Single and double mutations in a minibinder against a DUF433 domain-containing protein

The target is a DUF433 domain-containing protein.

Target sequence: MTLKELETQLLALTPEEKAQAIQILAQSLSNPWKGIEKTPGVCGGDARIANTRIPVWSLVNYRRLGASDGRILQDFPQLSAEDLVNAWNYSQAHPGEMEAAIQRNEED

Starting binder sequence: SREERIAAYKKELDDLAAKLKEVLKTKPVPEVVRKAVEWNIRLWEKNRDKFGDEGEPDDDQQVEPMQALLAAALAQ

Structure prediction before any mutation:
Amino acid sequence: MTLKELETQLLALTPEEKAQAIQILAQSLSNPWKGIEKTPGVCGGDARIANTRIPVWSLVNYRRLGASDGRILQDFPQLSAEDLVNAWNYSQAHPGEMEAAIQRNEED
Amino acid sequence: SREERIAAYKKELDDLAAKLKEVLKTKPVPEVVRKAVEWNIRLWEKNRDKFGDEGEPDDDQQVEPMQALLAAALAQ
């Protein structure tokens, strides 16, 4: 579907629906990380694999403990190889966020 | 209700932690699986008594990871 084809549908929305669509698009533009979501009230708002409750930092921790990509995909069959690539790209761009989450959970 | 949701998460995580502890005692598991299981149990035990209190965690971050680890440990 092209943007031109979608235009007719967008213009037919009610004013309230248009406002909601603008908010959805603005949120999409503010999150450049494919397949990674942050949602208040889900996983404490931490970055997670889309459509799961698996935080990115949990996967990073498993990798630090010695898990290969193949091991992770075997153990988490709901995850795709693309999900792992998305998680690694996110984590490499946000190393402080990953370290803070892992360290907070190791504090004791 | 929120109270019911919190109680359900707590019960489910308690059950998962107990099953994971038993599997570690009765089955050989790969070292990385054992370490991840132990890390998740320690995390849950740290948060367990305060789960859902004001200013404390009250949502699920560990159910899917612990379910996956349990399945991995049982498949050994």
């Amino acid at each position: 579907m092209t943007l031109k084809e979608l235009e007719t549908q967008l213009l037919a929305l009610t004013p309230e629906e248009k406002a909601q669509a603008i908010q959805i698009l603005a949120q999409s533009l503010s999150n450049p990380w494919k397949g990674i979501e942050k949602t208040p009230g889900v996983c404490g708002g931490d970055a997670r694999i889309a459509n799961t409750r698996i935080p990115v930092w949990s996967l990073v921790n498993y990798r630090r403990l010695g898990a290969s990509d193949g091991r992770i995909l075997q153990d988490f069959p709901q995850l795709s190889a693309e999900d792992l690539v998305n998680a690694w790209n996110y984590s490499q761009a946000h190393p402080g966020e990953m370290e803070a989450a892992i360290q907070r959970n190791e504090e004791d | 209700s929120r109270e019911e949701r919190i109680a359900a998460y707590k019960k489910e995580l308690d059950d998962l932690a107990a099953k994971l502890k038993e599997v570690l005692k009765t089955k050989p598991v790969p070292e990385v699986v054992r370490k991840a299981v132990e890390w998740n149990i320690r995390l849950w035990e740290k948060n367990r008594d305060k789960f859902g209190d004001e200013g404390e965690p009250d949502d699920d971050q560990q159910v899917e990871p612990m379910q996956a680890l349990l399945a991995a440990a049982l498949a050994q």

All structures and outcomes described here are computed predictions, not measurements, and real binding may differ.

1. The first candidate changes Trp39 to Arg in the binder's second helix, and predicted affinity falls far below that of the starting design, the initial reference. The tryptophan lies against target Trp57, Asn61 and Glu106 and hydrogen bonds to Glu106, whereas the mutant cannot be placed reliably. Arginine could in principle pair with the glutamate, but it probably cannot replace the broad aromatic surface.

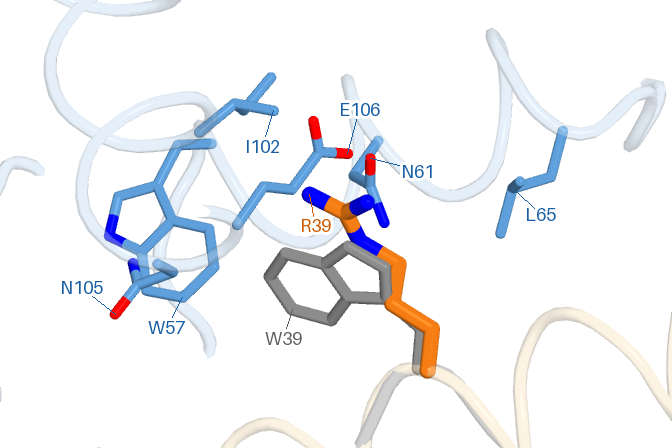
Trp39 to Arg, overlaid on the reference pose, with the old side chain gray, the new one orange and target residues, including Trp57, Asn61 and Glu106, blue. In every panel, a dashed line is a polar contact in that particular model; the text follows the consensus of the predictions, so the two can differ.

2. Mutating the same Trp39 to Asn gives a far lower predicted affinity, with no dependable model of the complex. Asparagine can donate a hydrogen bond but is much too small to cover the same patch of the target. Since charged and neutral replacements both fare badly, the indole's size and hydrophobicity seem to matter, and Trp39 stays.

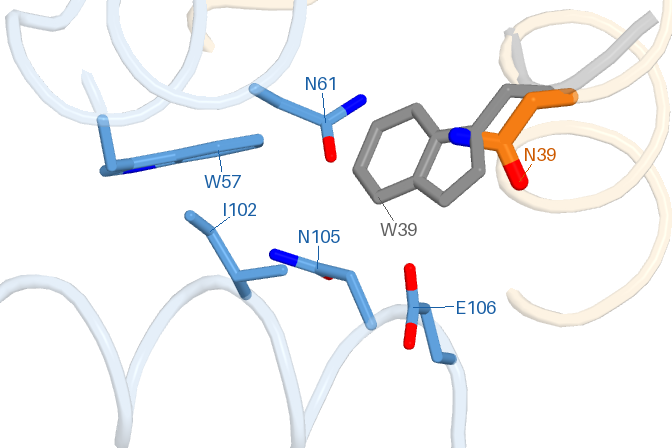
Trp39 to Asn, overlaid on the reference pose near target Trp57, Asn61 and Glu106.

3. With Val33 to Leu, in the second helix, predicted affinity rises. Valine only grazes target Tyr62, Arg71 and Asp75, and leucine remains at the margin of Tyr62 and Asp75. Elsewhere, binder Glu64 gains a hydrogen bond to target Gln78, while binder Trp39 loses its packing against Glu106. These contacts offer no clear explanation, although leucine's greater helix propensity may help. This candidate becomes the reference.

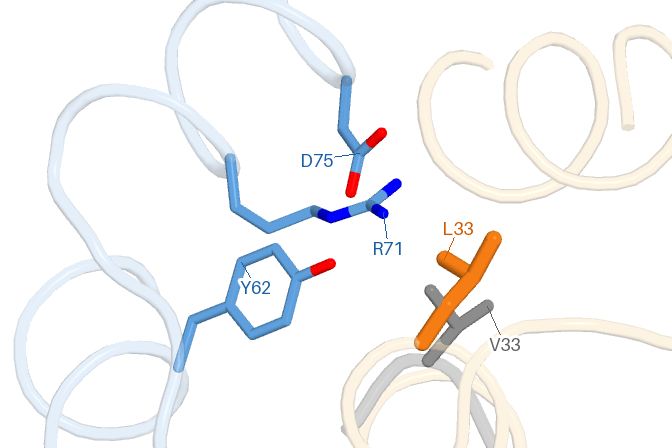
Val33 to Leu, with target Tyr62, Arg71 and Asp75.

4. Asn47 to Lys, further along the same helix, outperforms the reference in silico. The asparagine brushes target Asn105, and the lysine makes no persistent contact with the target. New packing appears between binder Trp39 and target Ser58, and between binder Asp59 and target Gly44, so the benefit may be indirect. Lys47 joins Leu33 in the reference.

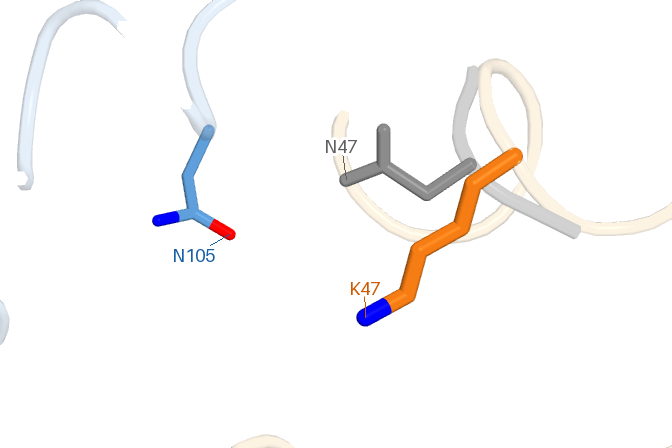
Asn47 to Lys, with target Asn105.

5. When the binder's loop mutations Asp58 to Ser and Gln76 to Arg are combined, predicted affinity falls sharply. The backbone of Asp58 hydrogen bonds to target Arg53, whereas serine holds no lasting contact. At the binder's C terminus, a glutamine that skims target Arg71 gives way to a positive charge close to that arginine. Binder Leu69 also loses its packing against target Phe76. Both repulsion and a disturbed loop are plausible causes, and neither mutation is kept.

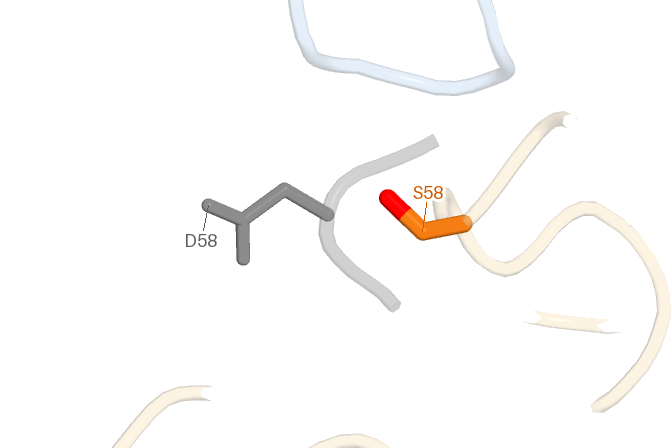
Asp58 to Ser, with the earlier binder overlaid on the new pose and no target residue near enough to draw.

6. The candidate carrying Lys35 to Ile and Asp58 to Met underperforms by a wide margin in silico. In the reference, Lys35 on the second helix rests against target Leu65, and the Asp58 backbone bonds to target Arg53. The double mutant has no trustworthy bound structure, so the fate of these contacts is unknown, and the loss cannot be assigned to either mutation.

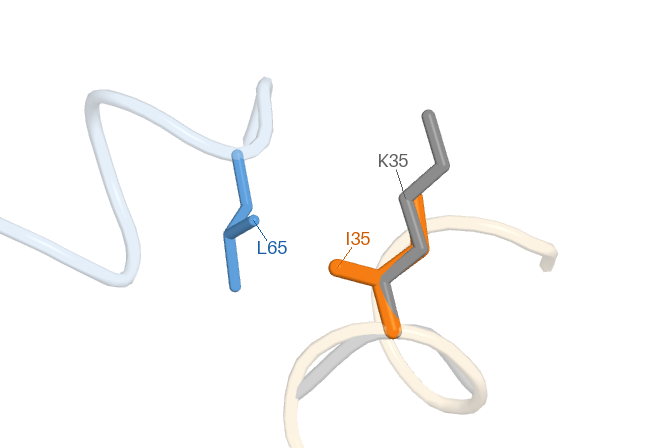
Lys35 to Ile, overlaid on the reference pose beside target Leu65.

7. For Lys35 to Gly alone, predicted affinity is far lower, and the binding mode becomes uncertain. Lysine's methylene chain offers a nonpolar surface suited to target Leu65. Glycine removes that surface and tends to loosen a helix, and either effect could account for the result.

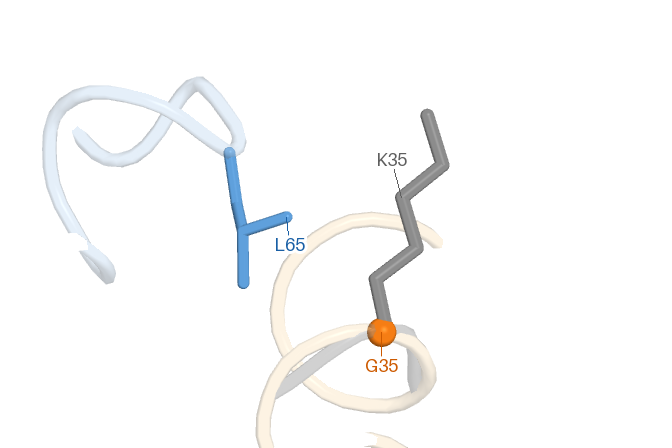
Lys35 to Gly, overlaid on the reference pose beside target Leu65.

8. Ala36 to Gly in the second helix, together with Gln62 to Leu in the binder's loop, gives a higher predicted affinity. Alanine sits against target Tyr62, while glycine only lightly meets Tyr62 and Leu65. Binder position 62 has no stable target contact before or after. Binder Trp39 gains packing against target Leu65, although binder Val32 loses Tyr62 and binder Glu64 loses its hydrogen bond to Gln78. Removing the methyl group may let the helix settle differently, but neither mutation is tested alone. Both enter the reference.

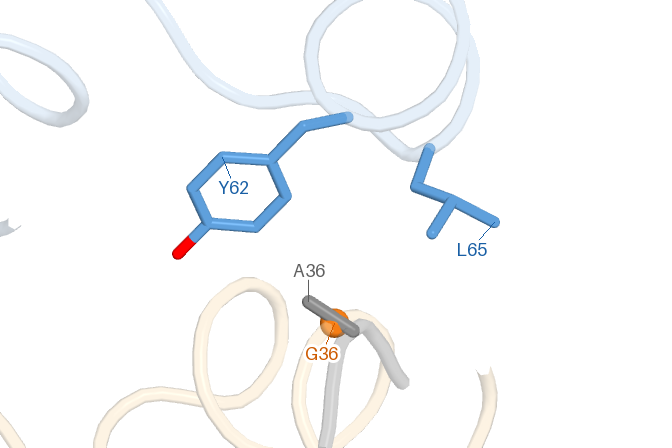
Ala36 to Gly, with target Tyr62 and Leu65.

9. Changing Leu43 to His in the second helix makes predicted affinity fall steeply. The leucine, a turn beyond binder Trp39, nestles against target Trp57, Asn105 and Glu106, and no convincing complex emerges with histidine. A flat, polar ring is presumably a poor substitute for an aliphatic side chain beside the target's tryptophan.

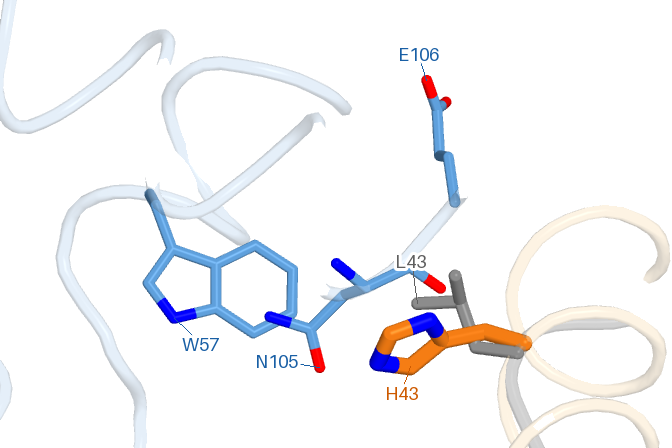
Leu43 to His, overlaid on the reference pose with target Trp57, Asn105 and Glu106.

10. Gln76 to Asp, at the binder's C terminus, underperforms in silico. An acid might be expected to attract target Arg71, which the glutamine just reaches, but the aspartate finds no regular partner. Binder Asp60 gains a salt bridge with target Arg53, while binder Asp59 loses its packing against Gly44 and binder Gln61 its hydrogen bond to target Asp46. Those losses may outweigh the gain, and Gln76 is retained.

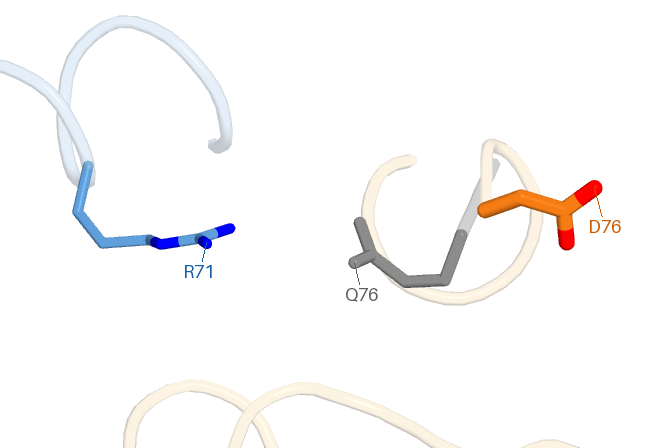
Gln76 to Asp, with target Arg71.

11. With Glu64 to Leu, in the third helix, predicted affinity is much lower. The glutamate lies along target Thr52, Arg53 and Ile54 and accepts a hydrogen bond from the Arg53 backbone. Leucine's side chain cannot make that bond, which may be why the candidate has no well-defined position on the target.

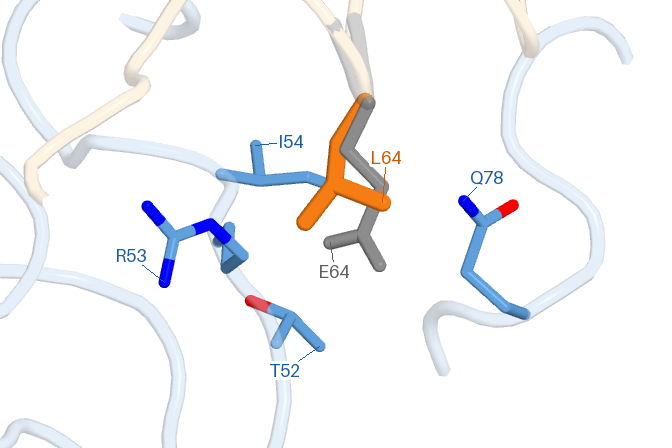
Glu64 to Leu, overlaid on the reference pose with target Thr52, Arg53, Ile54 and Gln78.

12. Val32 to Phe and Lys47 to His, both in the second helix, together bring a large fall in predicted affinity. Valine fits against target Gly66, Ala67 and Arg71, while Lys47 is at most in glancing contact with Asn105. The mutant complex is not reliably modelled. Crowding by the phenyl ring is a reasonable suspicion, but the histidine may also contribute, since the earlier mutation at position 47 mattered despite little contact.

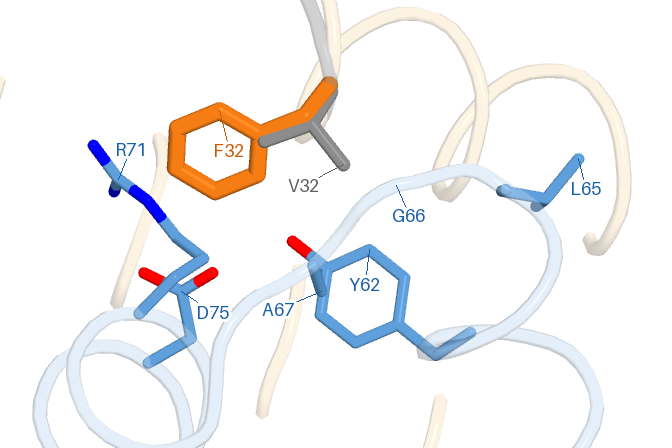
Val32 to Phe, overlaid on the reference pose near target Tyr62, Gly66, Ala67 and Arg71.

13. The Lys35 to Glu candidate underperforms heavily in silico and yields no credible bound arrangement. Glutamate offers target Leu65 a shorter nonpolar stretch than lysine does, and it reverses the charge. Taken with the glycine result, this suggests that the position needs lysine's length, its charge or both.

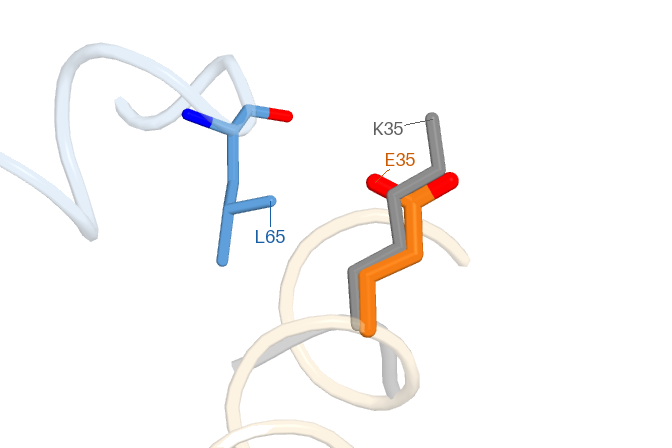
Lys35 to Glu, overlaid on the reference pose beside target Leu65.

14. Val32 to Thr leaves predicted affinity essentially unchanged. Threonine preserves the packing against target Gly66 and Ala67 and exchanges Arg71 for Tyr62. Its branched shape closely resembles valine's, so the site appears to tolerate a hydroxyl group when size is conserved. The reference keeps Val32.

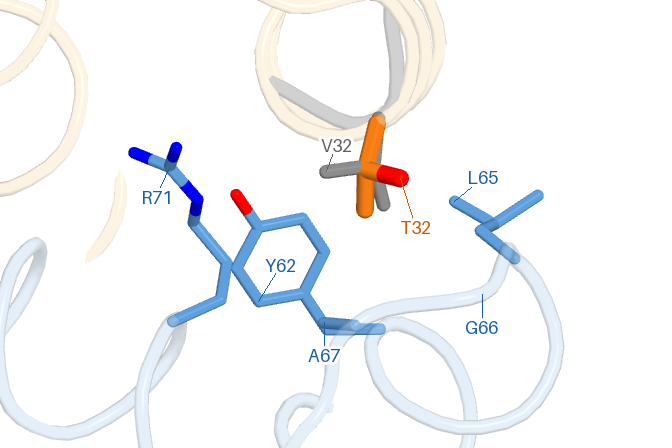
Val32 to Thr, with target Tyr62, Leu65, Gly66, Ala67 and Arg71.

15. On mutating Asp60 to Trp in the binder's loop, predicted affinity falls. The aspartate's backbone hydrogen bond to target Arg53 is replaced by packing of the tryptophan against that residue. Binder Asp58 also loses its backbone bond to Arg53, and binder Asp59 its packing against Gly44, although Glu64 regains a hydrogen bond to target Gln78. The bulky ring seems to cost more in loop contacts than it returns.

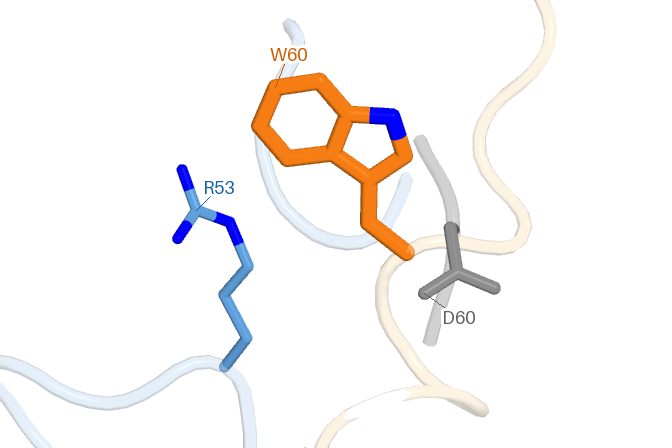
Asp60 to Trp, with target Arg53.

16. Gly36 to Trp results in a far lower predicted affinity. Where glycine hardly meets the target, tryptophan presses against Ser58, Asn61, Tyr62 and Leu65. However, binder Lys35 loses its contact with Leu65, and binder Trp39 loses both Ser58 and Leu65. The new ring apparently displaces its neighbours, showing how added contact at one position can come at the expense of the wider interface.

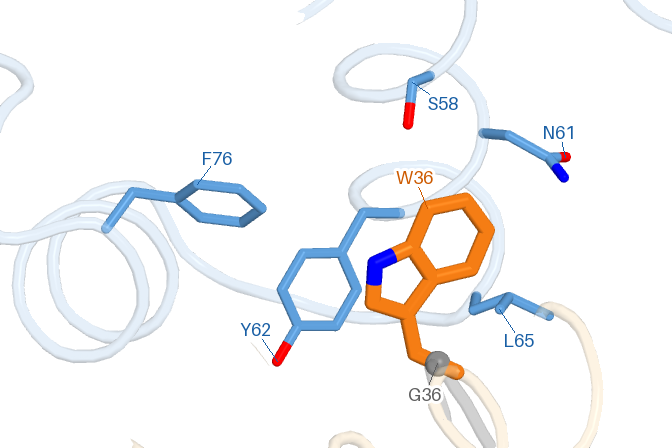
Gly36 to Trp, with target Ser58, Asn61, Tyr62, Leu65 and Phe76.

17. Leu43 to Tyr greatly underperforms the reference in silico. Leucine's fit against target Trp57, Asn105 and Glu106 gives way to an unresolved binding mode. As histidine also fares badly here, the site probably prefers a compact aliphatic group to a rigid ring bearing polar atoms.

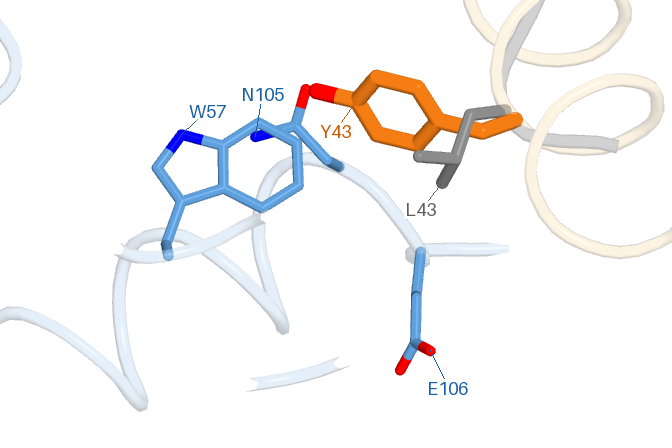
Leu43 to Tyr, overlaid on the reference pose with target Trp57, Asn105 and Glu106.

18. When Lys46 to Gly in the second helix accompanies Asp58 to Gln in the loop, predicted affinity falls a long way. In the reference, Lys46 forms a salt bridge with target Asp108, and the Asp58 backbone hydrogen bonds to target Cys43 and Arg53. The mutant cannot be positioned with any certainty. Glycine necessarily removes the salt bridge and glutamine may reshape the loop, but their effects are not separated.

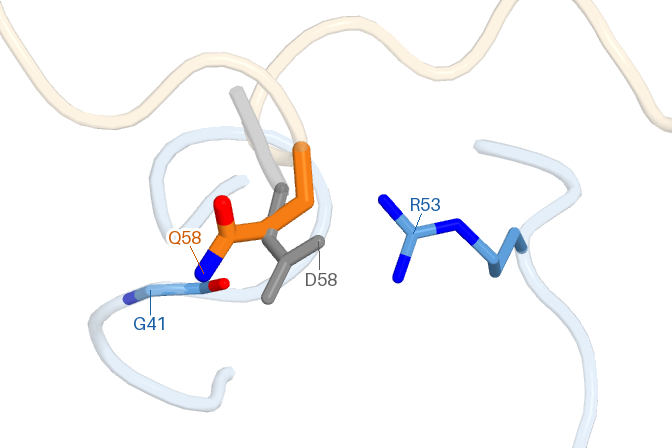
Asp58 to Gln, overlaid on the reference pose with target Gly41 and Arg53.

The best design overall is candidate 8, which carries Val33 to Leu, Ala36 to Gly, Asn47 to Lys and Gln62 to Leu. Its predicted affinity is far higher than that of the starting design, and its interface is modelled with confidence.

Final binder sequence: SREERIAAYKKELDDLAAKLKEVLKTKPVPEVLRKGVEWNIRLWEKKRDKFGDEGEPDDDQLVEPMQALLAAALAQ

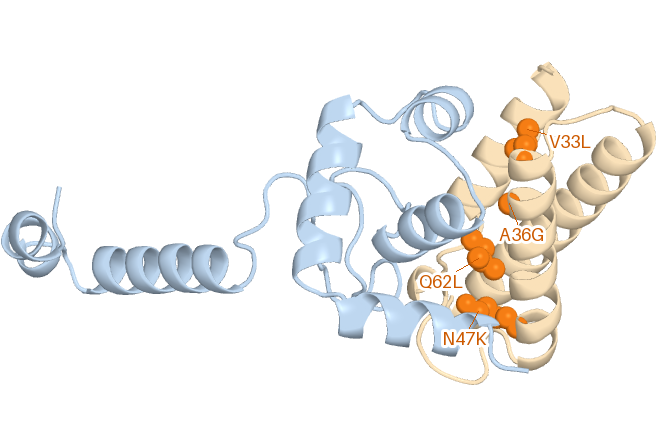
The whole final complex, with the target pale blue, the binder pale orange and the side chains that differ from the start as orange spheres.

The predictions favor a binder whose second helix presents tryptophan at 39 and leucine at 43 to the surface around target Trp57 and Glu106. On the same helix they favor lysine at 35 against target Leu65, a small branched residue at 32, either valine or threonine, against Gly66 and Ala67, and very little bulk at 36. Binder Lys46 pairs with target Asp108, though its contribution is not isolated. Leucine at 33 and lysine at 47 are preferred despite making little direct contact.

The best model also retains a polar binder loop, from Asp58 to Gln61, that hydrogen bonds to target Cys43, Gly44, Asp46, Arg53 and Trp57, largely through backbone atoms. In the third helix, Glu64 holds the backbone of target Arg53, while the nonpolar Ala68, Leu69 and Ala72 cover the patch formed by target Tyr62, Asp75 and Phe76. The substitutions to avoid in the binder, on these predictions, are polar replacements at 39, histidine or tyrosine at 43, tryptophan at 36 or 60, glycine or glutamate at 35, leucine at 64 and aspartate at 76. Replacing Asp58, or placing phenylalanine at 32 or arginine at 76, also warrants caution, although that evidence comes only from double mutants.